Target, an acetyltransferase from Streptococcus (possibly a single domain): MTELEKMLAGHLYDASDPVLRQEREVARKQMANFNRELEPKKRSSILKEWLGQTGQDIYMEPHFVCDYGSNIYLGENFYANFNTTMLDVCEIHIGKNAMIGPNCQFLYL

Starting binder, a nanobody: QVQLQESGGGLVQAGGSLRLSCAASGSDFPFSAMGWYRQAPGKQREFVAISRKLGNYYAGSVKGRFTISRDNAKNTVYLQMNSLEPEDTAVYYCNVILLGVIYWGQGTQVTVSA

Modelled complex:
Amino acid sequence: MTELEKMLAGHLYDASDPVLRQEREVARKQMANFNRELEPKKRSSILKEWLGQTGQDIYMEPHFVCDYGSNIYLGENFYANFNTTMLDVCEIHIGKNAMIGPNCQFLYL
Amino acid sequence: QVQLQESGGGLVQAGGSLRLSCAASGSDFPFSAMGWYRQAPGKQREFVAISRKLGNYYAGSVKGRFTISRDNAKNTVYLQMNSLEPEDTAVYYCNVILLGVIYWGQGTQVTVSA
């Protein structure tokens, strides 16, 4: 198994693996892009390109923080207020019509 | 229950091409990864390629010759195999990851003759 597969399957893995480092570097760039973007529609487009899956009508306020982003799966009509943290070493799935208040943390270790 | 159906295996001459397909069913949730492994007779199963949201990754022995792609609407992953060599002869297994669980297909035989 690759280190990526080990991580996704919940096994012990080497976080210094080059593929995992590359995916975290993409996540850091997308977090920076999202958190500096003032237009709500453009912020939503960044999430749609980056996250594992989203619905069509989604909305999130900055500042958003995560490990990968690509392990996050959002349902339709997702709304999140400020300062959401999602530590998505393992997959995070959120159903449709979720409304998340400010400073909410999804911690999966 | 997740089910995987592989197809596209067969016999080809060295230098030829094949395209493998694997259709996954039985889940209302997206697969986080879809990929290919292979096992030659008397050898351990080895990684070939994996496809994820952020990109595709390949074993060094197939890089440049094999291309993985996926169609998320059909939950199907493909392996385009070009410039095939006798050393590529193996049973090719599809795998997918769903909610942290790895599922495997039954395998499809690929035979490359000299």

The site combines helical target residues, including Glu5, Leu8 and Glu23, with loops and strands bearing Gln53, Ser70, Asn71, Tyr73, Glu91 and His93. The binder meets it with all three complementarity-determining regions (CDRs) and part of its framework. Numbering is sequential along each chain and follows no antibody scheme.

All structures and outcomes come from computation, not experiment. Each trial mutates the working design, the best binder so far, and is compared with it.

## Trial 1

Predicted affinity increases greatly following mutation of isoleucine 97 to valine and leucine 98 to arginine in CDR3. The smaller Val97 keeps its packing against target Leu8 but loses Glu5. Arg98 grazes target Glu91, where leucine had no lasting contact, and the binder's Leu99 gains a backbone hydrogen bond to Glu91. A positive charge near this acid may help, although neither mutation is isolated. Both are carried forward.

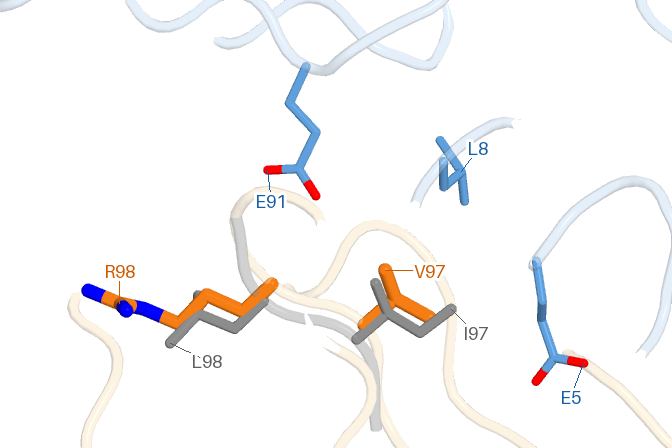
Isoleucine 97 to valine and leucine 98 to arginine (old side chains gray, new orange), with target Glu5, Leu8 and Glu91 (blue). These views use one predicted model apiece and draw its polar contacts as dashes; some don't hold up in repeat predictions, and the text doesn't count them.

## Trial 2

The tyrosine 57 to glutamate mutant has greatly diminished predicted binding. This CDR2 position still touches target Val19 but loses its packing and hydrogen bond with Glu23, which probably repels the new carboxylate.

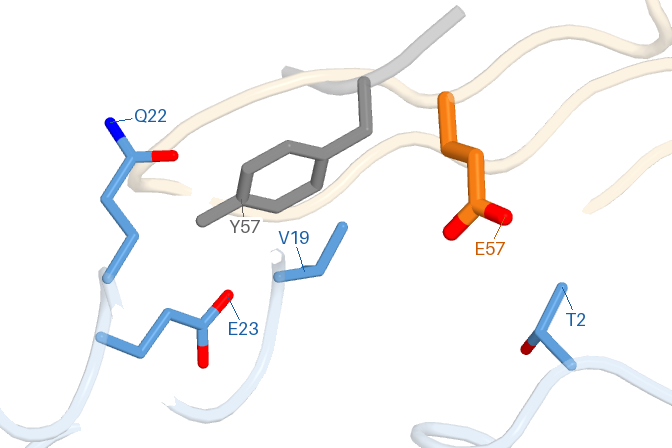
Tyrosine 57 to glutamate, with target Val19, Gln22 and Glu23.

## Trial 3

If arginine 52 is changed to glutamate, the prediction is severe impairment. In CDR2, Arg52 forms a salt bridge with target Glu23, hydrogen bonds to Ser70 and Asn71, and rests against Leu4. The mutant cannot be placed reliably, plausibly because attraction to Glu23 becomes repulsion.

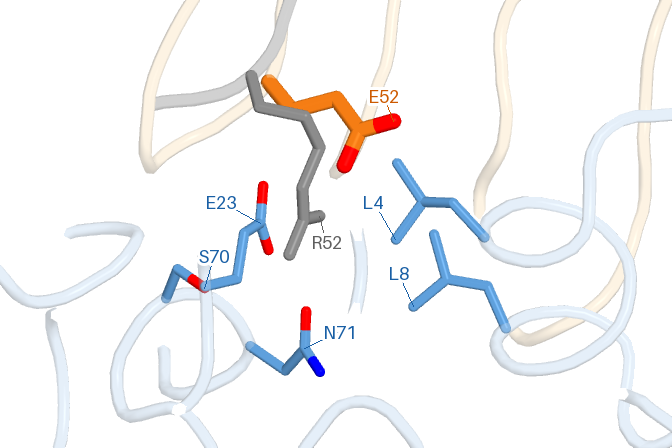
Arginine 52 to glutamate, overlaid on the earlier pose, with target Glu23, Ser70 and Asn71.

## Trial 4

Computed affinity decreases following mutation of aspartate 28 to glycine, leucine 54 to proline and valine 97 to leucine. In CDR2, Pro54 trades target Val26 and Trp50 for Glu23 while keeping Ser70. Gly28 in CDR1 loses a marginal contact with target Gln53, and Leu97 still meets target Leu8. Reduced hydrophobic packing at position 54 is one possible cause.

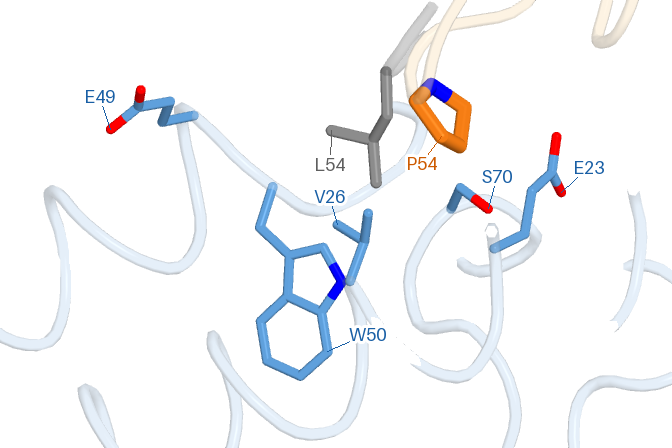
Leucine 54 to proline, with target Glu23, Val26, Trp50 and Ser70.

## Trial 5

In the glycine 55 to threonine mutant, modelled binding is roughly preserved. The added CDR2 side chain only brushes target Gln22, Glu23 and Val26, apparently too lightly to matter. The mutation is not retained.

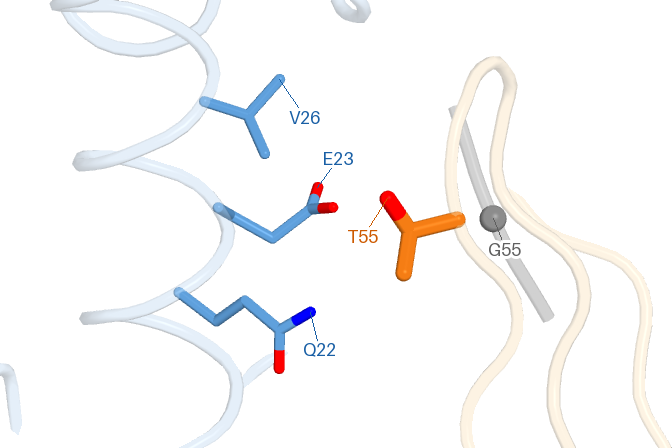
Glycine 55 to threonine, with target Gln22, Glu23 and Val26.

## Trial 6

If phenylalanine 29 to leucine, arginine 52 to glycine and leucine 99 to asparagine are introduced, severe impairment is expected. Beforehand, binder Phe29 lies against target Tyr73 and His93, and binder Leu99 also meets His93. No dependable binding mode emerges for the mutant. Glycine cannot supply the polar network of Arg52, but the other mutations may share responsibility.

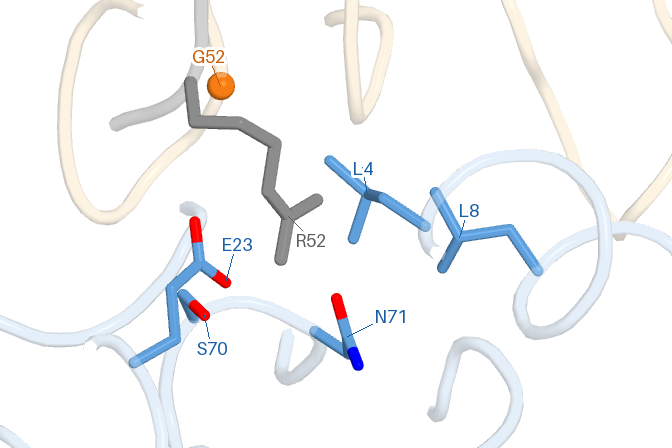
Arginine 52 to glycine, overlaid on the earlier pose, with target Glu23, Ser70 and Asn71.

## Trial 7

Predicted affinity falls sharply following mutation of phenylalanine 29 to leucine and isoleucine 102 to phenylalanine. Leu29 in CDR1 loses the ring's contacts with target Tyr73 and His93. Phe102 in CDR3 adds target Leu8 to Met1, Glu5 and Ala9, but the binder's Asn95 loses its hydrogen bond to Glu5. These losses seem to outweigh the added packing.

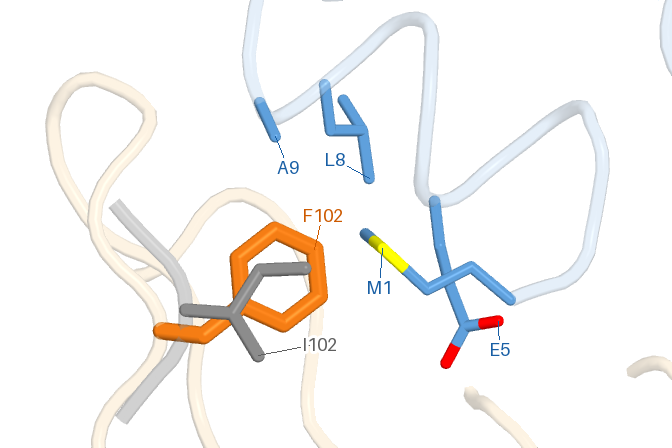
Isoleucine 102 to phenylalanine, with target Met1, Glu5, Leu8 and Ala9.

## Trial 8

The mutant combining aspartate 28 to glycine, phenylalanine 29 to tyrosine and isoleucine 50 to glutamate has much weaker computed binding. Its position on the target is uncertain. Ile50 in CDR2 normally rests against target Glu5, so glutamate could bring like charges together, although the CDR1 mutations may also contribute.

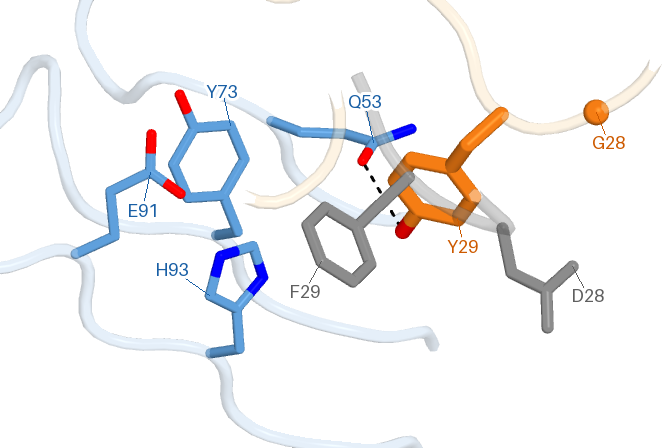
Phenylalanine 29 to tyrosine and aspartate 28 to glycine, with target Gln53, Tyr73 and His93.

## Trial 9

If aspartate 28 to serine, serine 32 to asparagine and arginine 52 to proline are introduced, the prediction is impairment. Ser28, like aspartate, skims target Gln53. Asn32 in CDR1 exchanges target Glu91 for hydrogen bonds with Asn71 and Tyr73 and packing against Leu8. Pro52 retains only target Leu4, and the new bonds may not repay the loss of arginine's polar interactions.

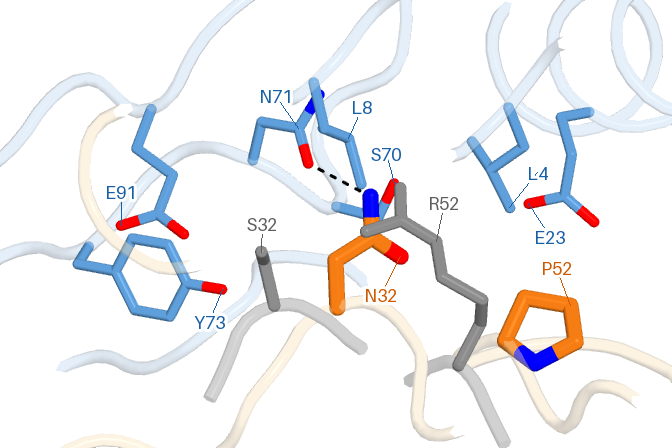
Serine 32 to asparagine and arginine 52 to proline, with target Glu23, Asn71, Tyr73 and Glu91.

## Trial 10

Modelled affinity increases following mutation of aspartate 28 to threonine, proline 30 to asparagine and serine 32 to proline, all in CDR1. Thr28 stays peripheral, while Asn30 adds backbone hydrogen bonds with target Gln53 and Tyr73. Pro32 gives up serine's hydrogen bond to target Glu91 but packs against both Glu91 and Leu8. The binder's Arg98 now forms a salt bridge with Glu91. The three mutations may together seat the loop better, and all are carried forward.

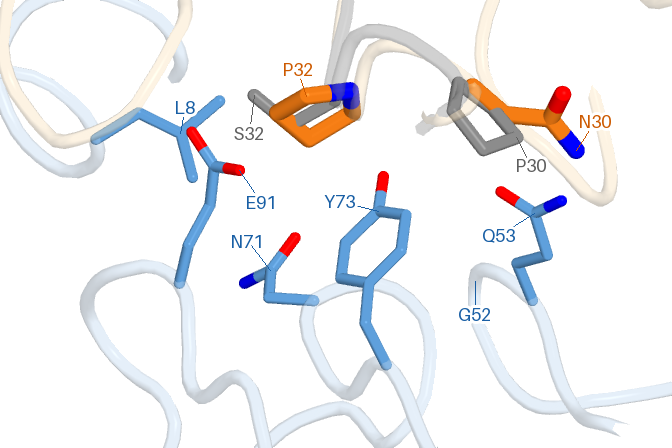
Serine 32 to proline and proline 30 to asparagine, with target Leu8, Gln53, Tyr73 and Glu91.

## Trial 11

The mutant carrying phenylalanine 29 to glutamate, asparagine 95 to glutamine and leucine 99 to valine has greatly diminished predicted binding. The original residues engage target His93, Glu5 and Glu91, respectively. No reliable complex is obtained, so the contacts cannot show whether the new charge or the altered CDR3 side-chain lengths matter more.

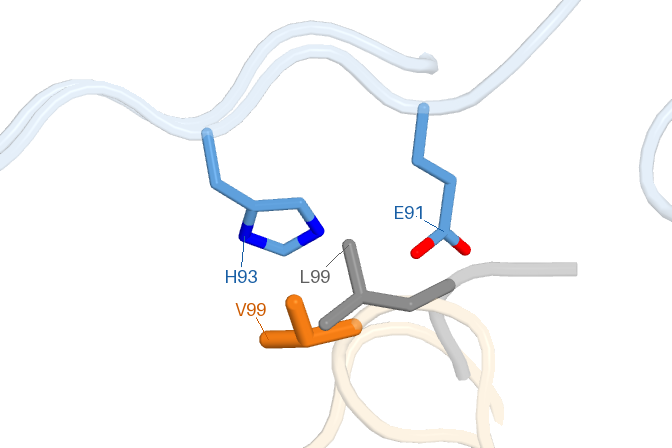
Leucine 99 to valine, with target Glu91 and His93.

## Trial 12

If glycine 100 is changed to arginine, the prediction is improvement. Glycine in CDR3 only grazes target Leu8, Ala9 and Glu91, whereas arginine packs against Ala9 and Cys90. The binder's Leu99 shifts its packing from target Glu91 to His93. No new salt bridge appears, so the benefit may come from the reach of the long side chain. Arg100 joins the working design.

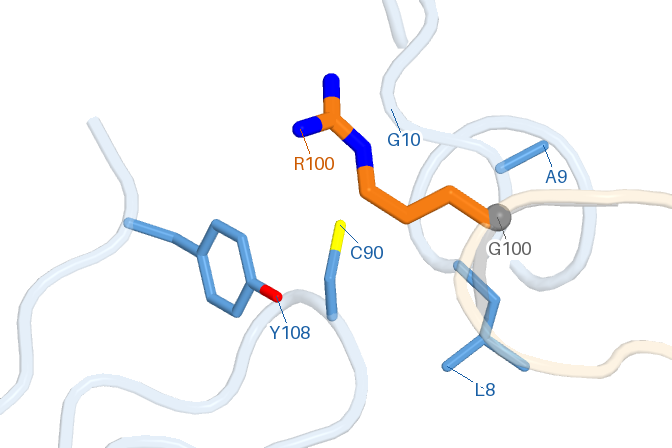
Glycine 100 to arginine, with target Ala9, Cys90 and Tyr108.

## Trial 13

Computed affinity drops steeply following mutation of arginine 98 to glycine. The side chain that pairs with target Glu91 is removed, and the binder has no well-defined placement. Both lost charge and a more flexible CDR3 could contribute.

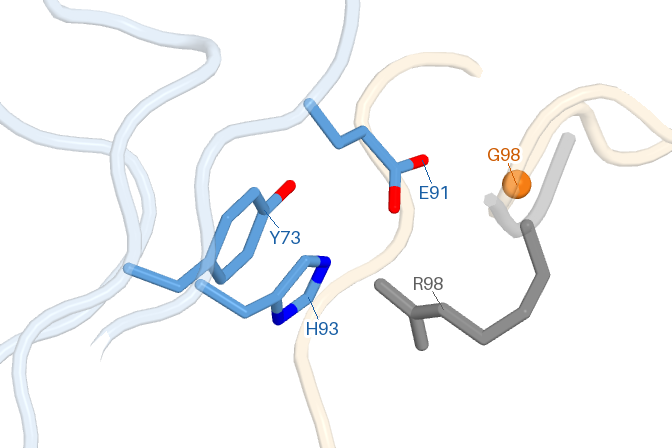
Arginine 98 to glycine, with target Tyr73, Glu91 and His93.

## Trial 14

The mutant with arginine 52 to glutamate and leucine 99 to isoleucine has far weaker modelled binding. Its orientation is unresolved, leaving the fate of position 99's contacts with target Glu91 and His93 unknown. Charge reversal beside target Glu23 is probably sufficient, given trial 3.

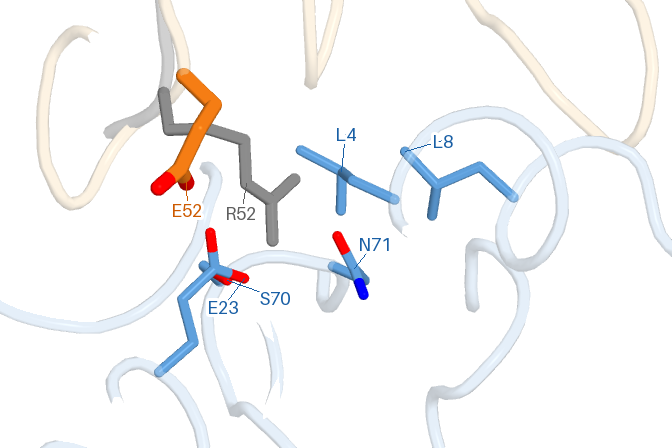
Arginine 52 to glutamate, with target Leu4, Glu23, Ser70 and Asn71.

## Trial 15

If proline 32 to asparagine, valine 97 to leucine and leucine 99 to glutamine are introduced, impairment is expected. All three positions keep their partners, and Asn32 adds hydrogen bonds to target Asn71 and Tyr73. The cost may be indirect: binder Asn30 loses its backbone bond with target Tyr73, and binder Arg98 its salt bridge with target Glu91.

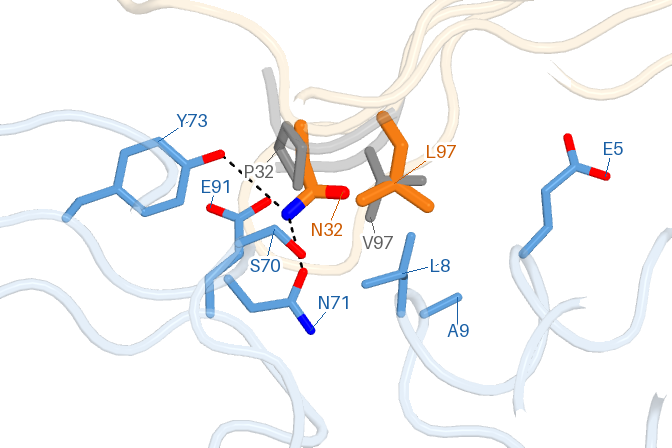
Proline 32 to asparagine and valine 97 to leucine, with target Leu8, Asn71, Tyr73 and Glu91.

## Trial 16

Predicted affinity decreases following mutation of tyrosine 57 to tryptophan, leucine 99 to serine and arginine 100 to lysine. Trp57 still hydrogen bonds to target Glu23 but shifts packing from that residue to Gln22. Lys100 keeps arginine's partners and adds target Tyr108. Ser99 retains the backbone bond but no longer reaches target His93, a plausible though unisolated cause.

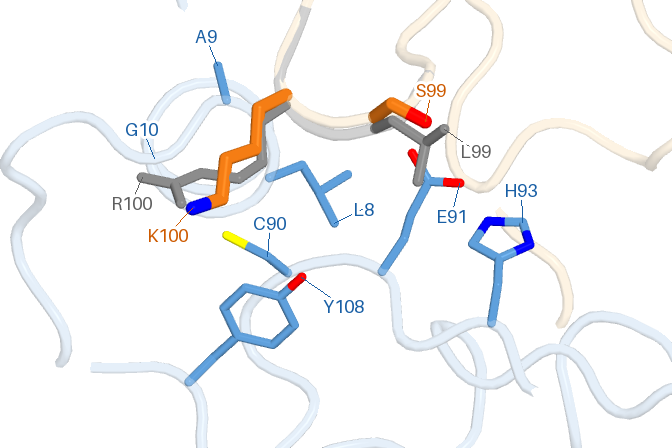
Arginine 100 to lysine and leucine 99 to serine, with target Cys90, Glu91, His93 and Tyr108.

## Trial 17

In the arginine 98 to threonine mutant, computed binding is greatly diminished. Short, neutral threonine cannot form the salt bridge with target Glu91, and no convincing complex results. Since threonine fares like glycine, the missing length and charge are a likelier explanation than flexibility alone.

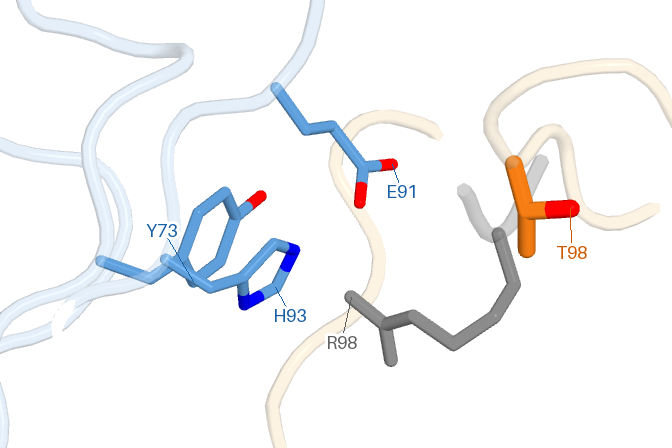
Arginine 98 to threonine, with target Tyr73, Glu91 and His93.

## Trial 18

If arginine 52 to tryptophan and leucine 99 to glycine are introduced, the prediction is severe impairment. Trp52 packs broadly against target Leu4, Met7, Leu20, Glu23 and Tyr68 and still bonds to Ser70 and Asn71, but forms no salt bridge. Gly99 loses target His93. Wider packing apparently fails to offset one or both losses.

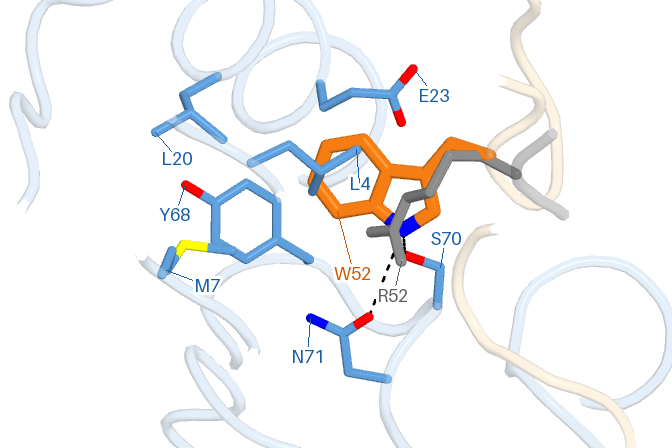
Arginine 52 to tryptophan, with target Leu4, Met7, Leu20, Glu23 and Tyr68.

## Trial 19

Modelled affinity decreases greatly following mutation of phenylalanine 29 to tyrosine and tyrosine 57 to glutamate. Tyr29 keeps target His93 and adds Tyr73. Glu57 again loses the packing and hydrogen bond with target Glu23, and trial 2 suggests that this mutation could account for the decline.

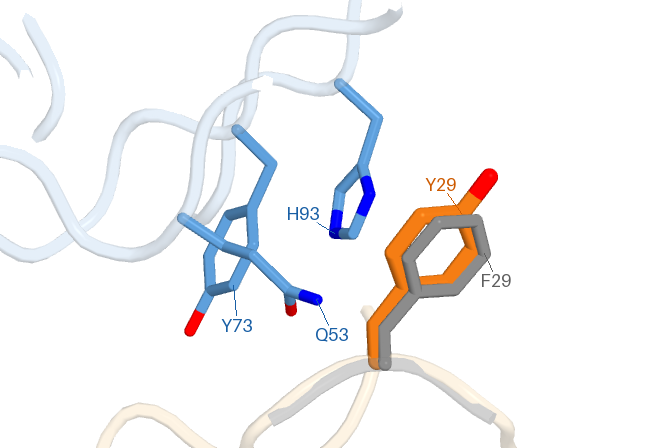
Phenylalanine 29 to tyrosine, with target Gln53, Tyr73 and His93.

## Final design and preferences of the target

The best design overall is the one from trial 12: QVQLQESGGGLVQAGGSLRLSCAASGSTFNFPAMGWYRQAPGKQREFVAISRKLGNYYAGSVKGRFTISRDNAKNTVYLQMNSLEPEDTAVYYCNVVRLRVIYWGQGTQVTVSA

It differs from the start by Thr28, Asn30, Pro32, Val97, Arg98 and Arg100. Its predicted binding is far better, and its interface is modelled with confidence.

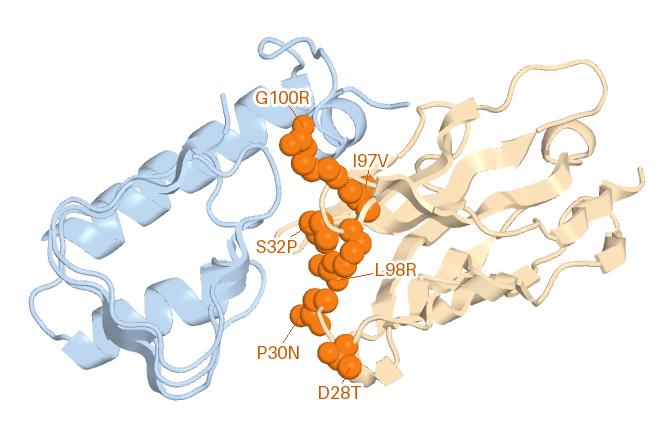
The final complex, with the target pale blue, the binder pale orange and side chains that differ from the start as orange spheres.

The predictions favor a binder that complements the target's glutamates. Binder Arg52 and Tyr57 supply a salt bridge and a hydrogen bond to target Glu23, binder Arg98 and the Leu99 backbone engage target Glu91, and binder Tyr37 and Asn95 hydrogen bond to target Glu5. Single mutations support Arg52, Tyr57 and Arg98 most directly, along with a long arginine at position 100 that reaches target Ala9 and Cys90.

Around these, the favored design places hydrophobic Phe29 and Leu99 against target His93, compact Pro32 and Val97 against target Leu8, and Asn30 where its backbone bonds with target Gln53 and Tyr73. These preferences are less certain because they come from combined mutations.

The predictions disfavor glutamate at binder positions 52 and 57, and possibly 50, as well as small neutral replacements for Arg98. They also argue against accepting extra packing or hydrogen bonds at the expense of either salt bridge.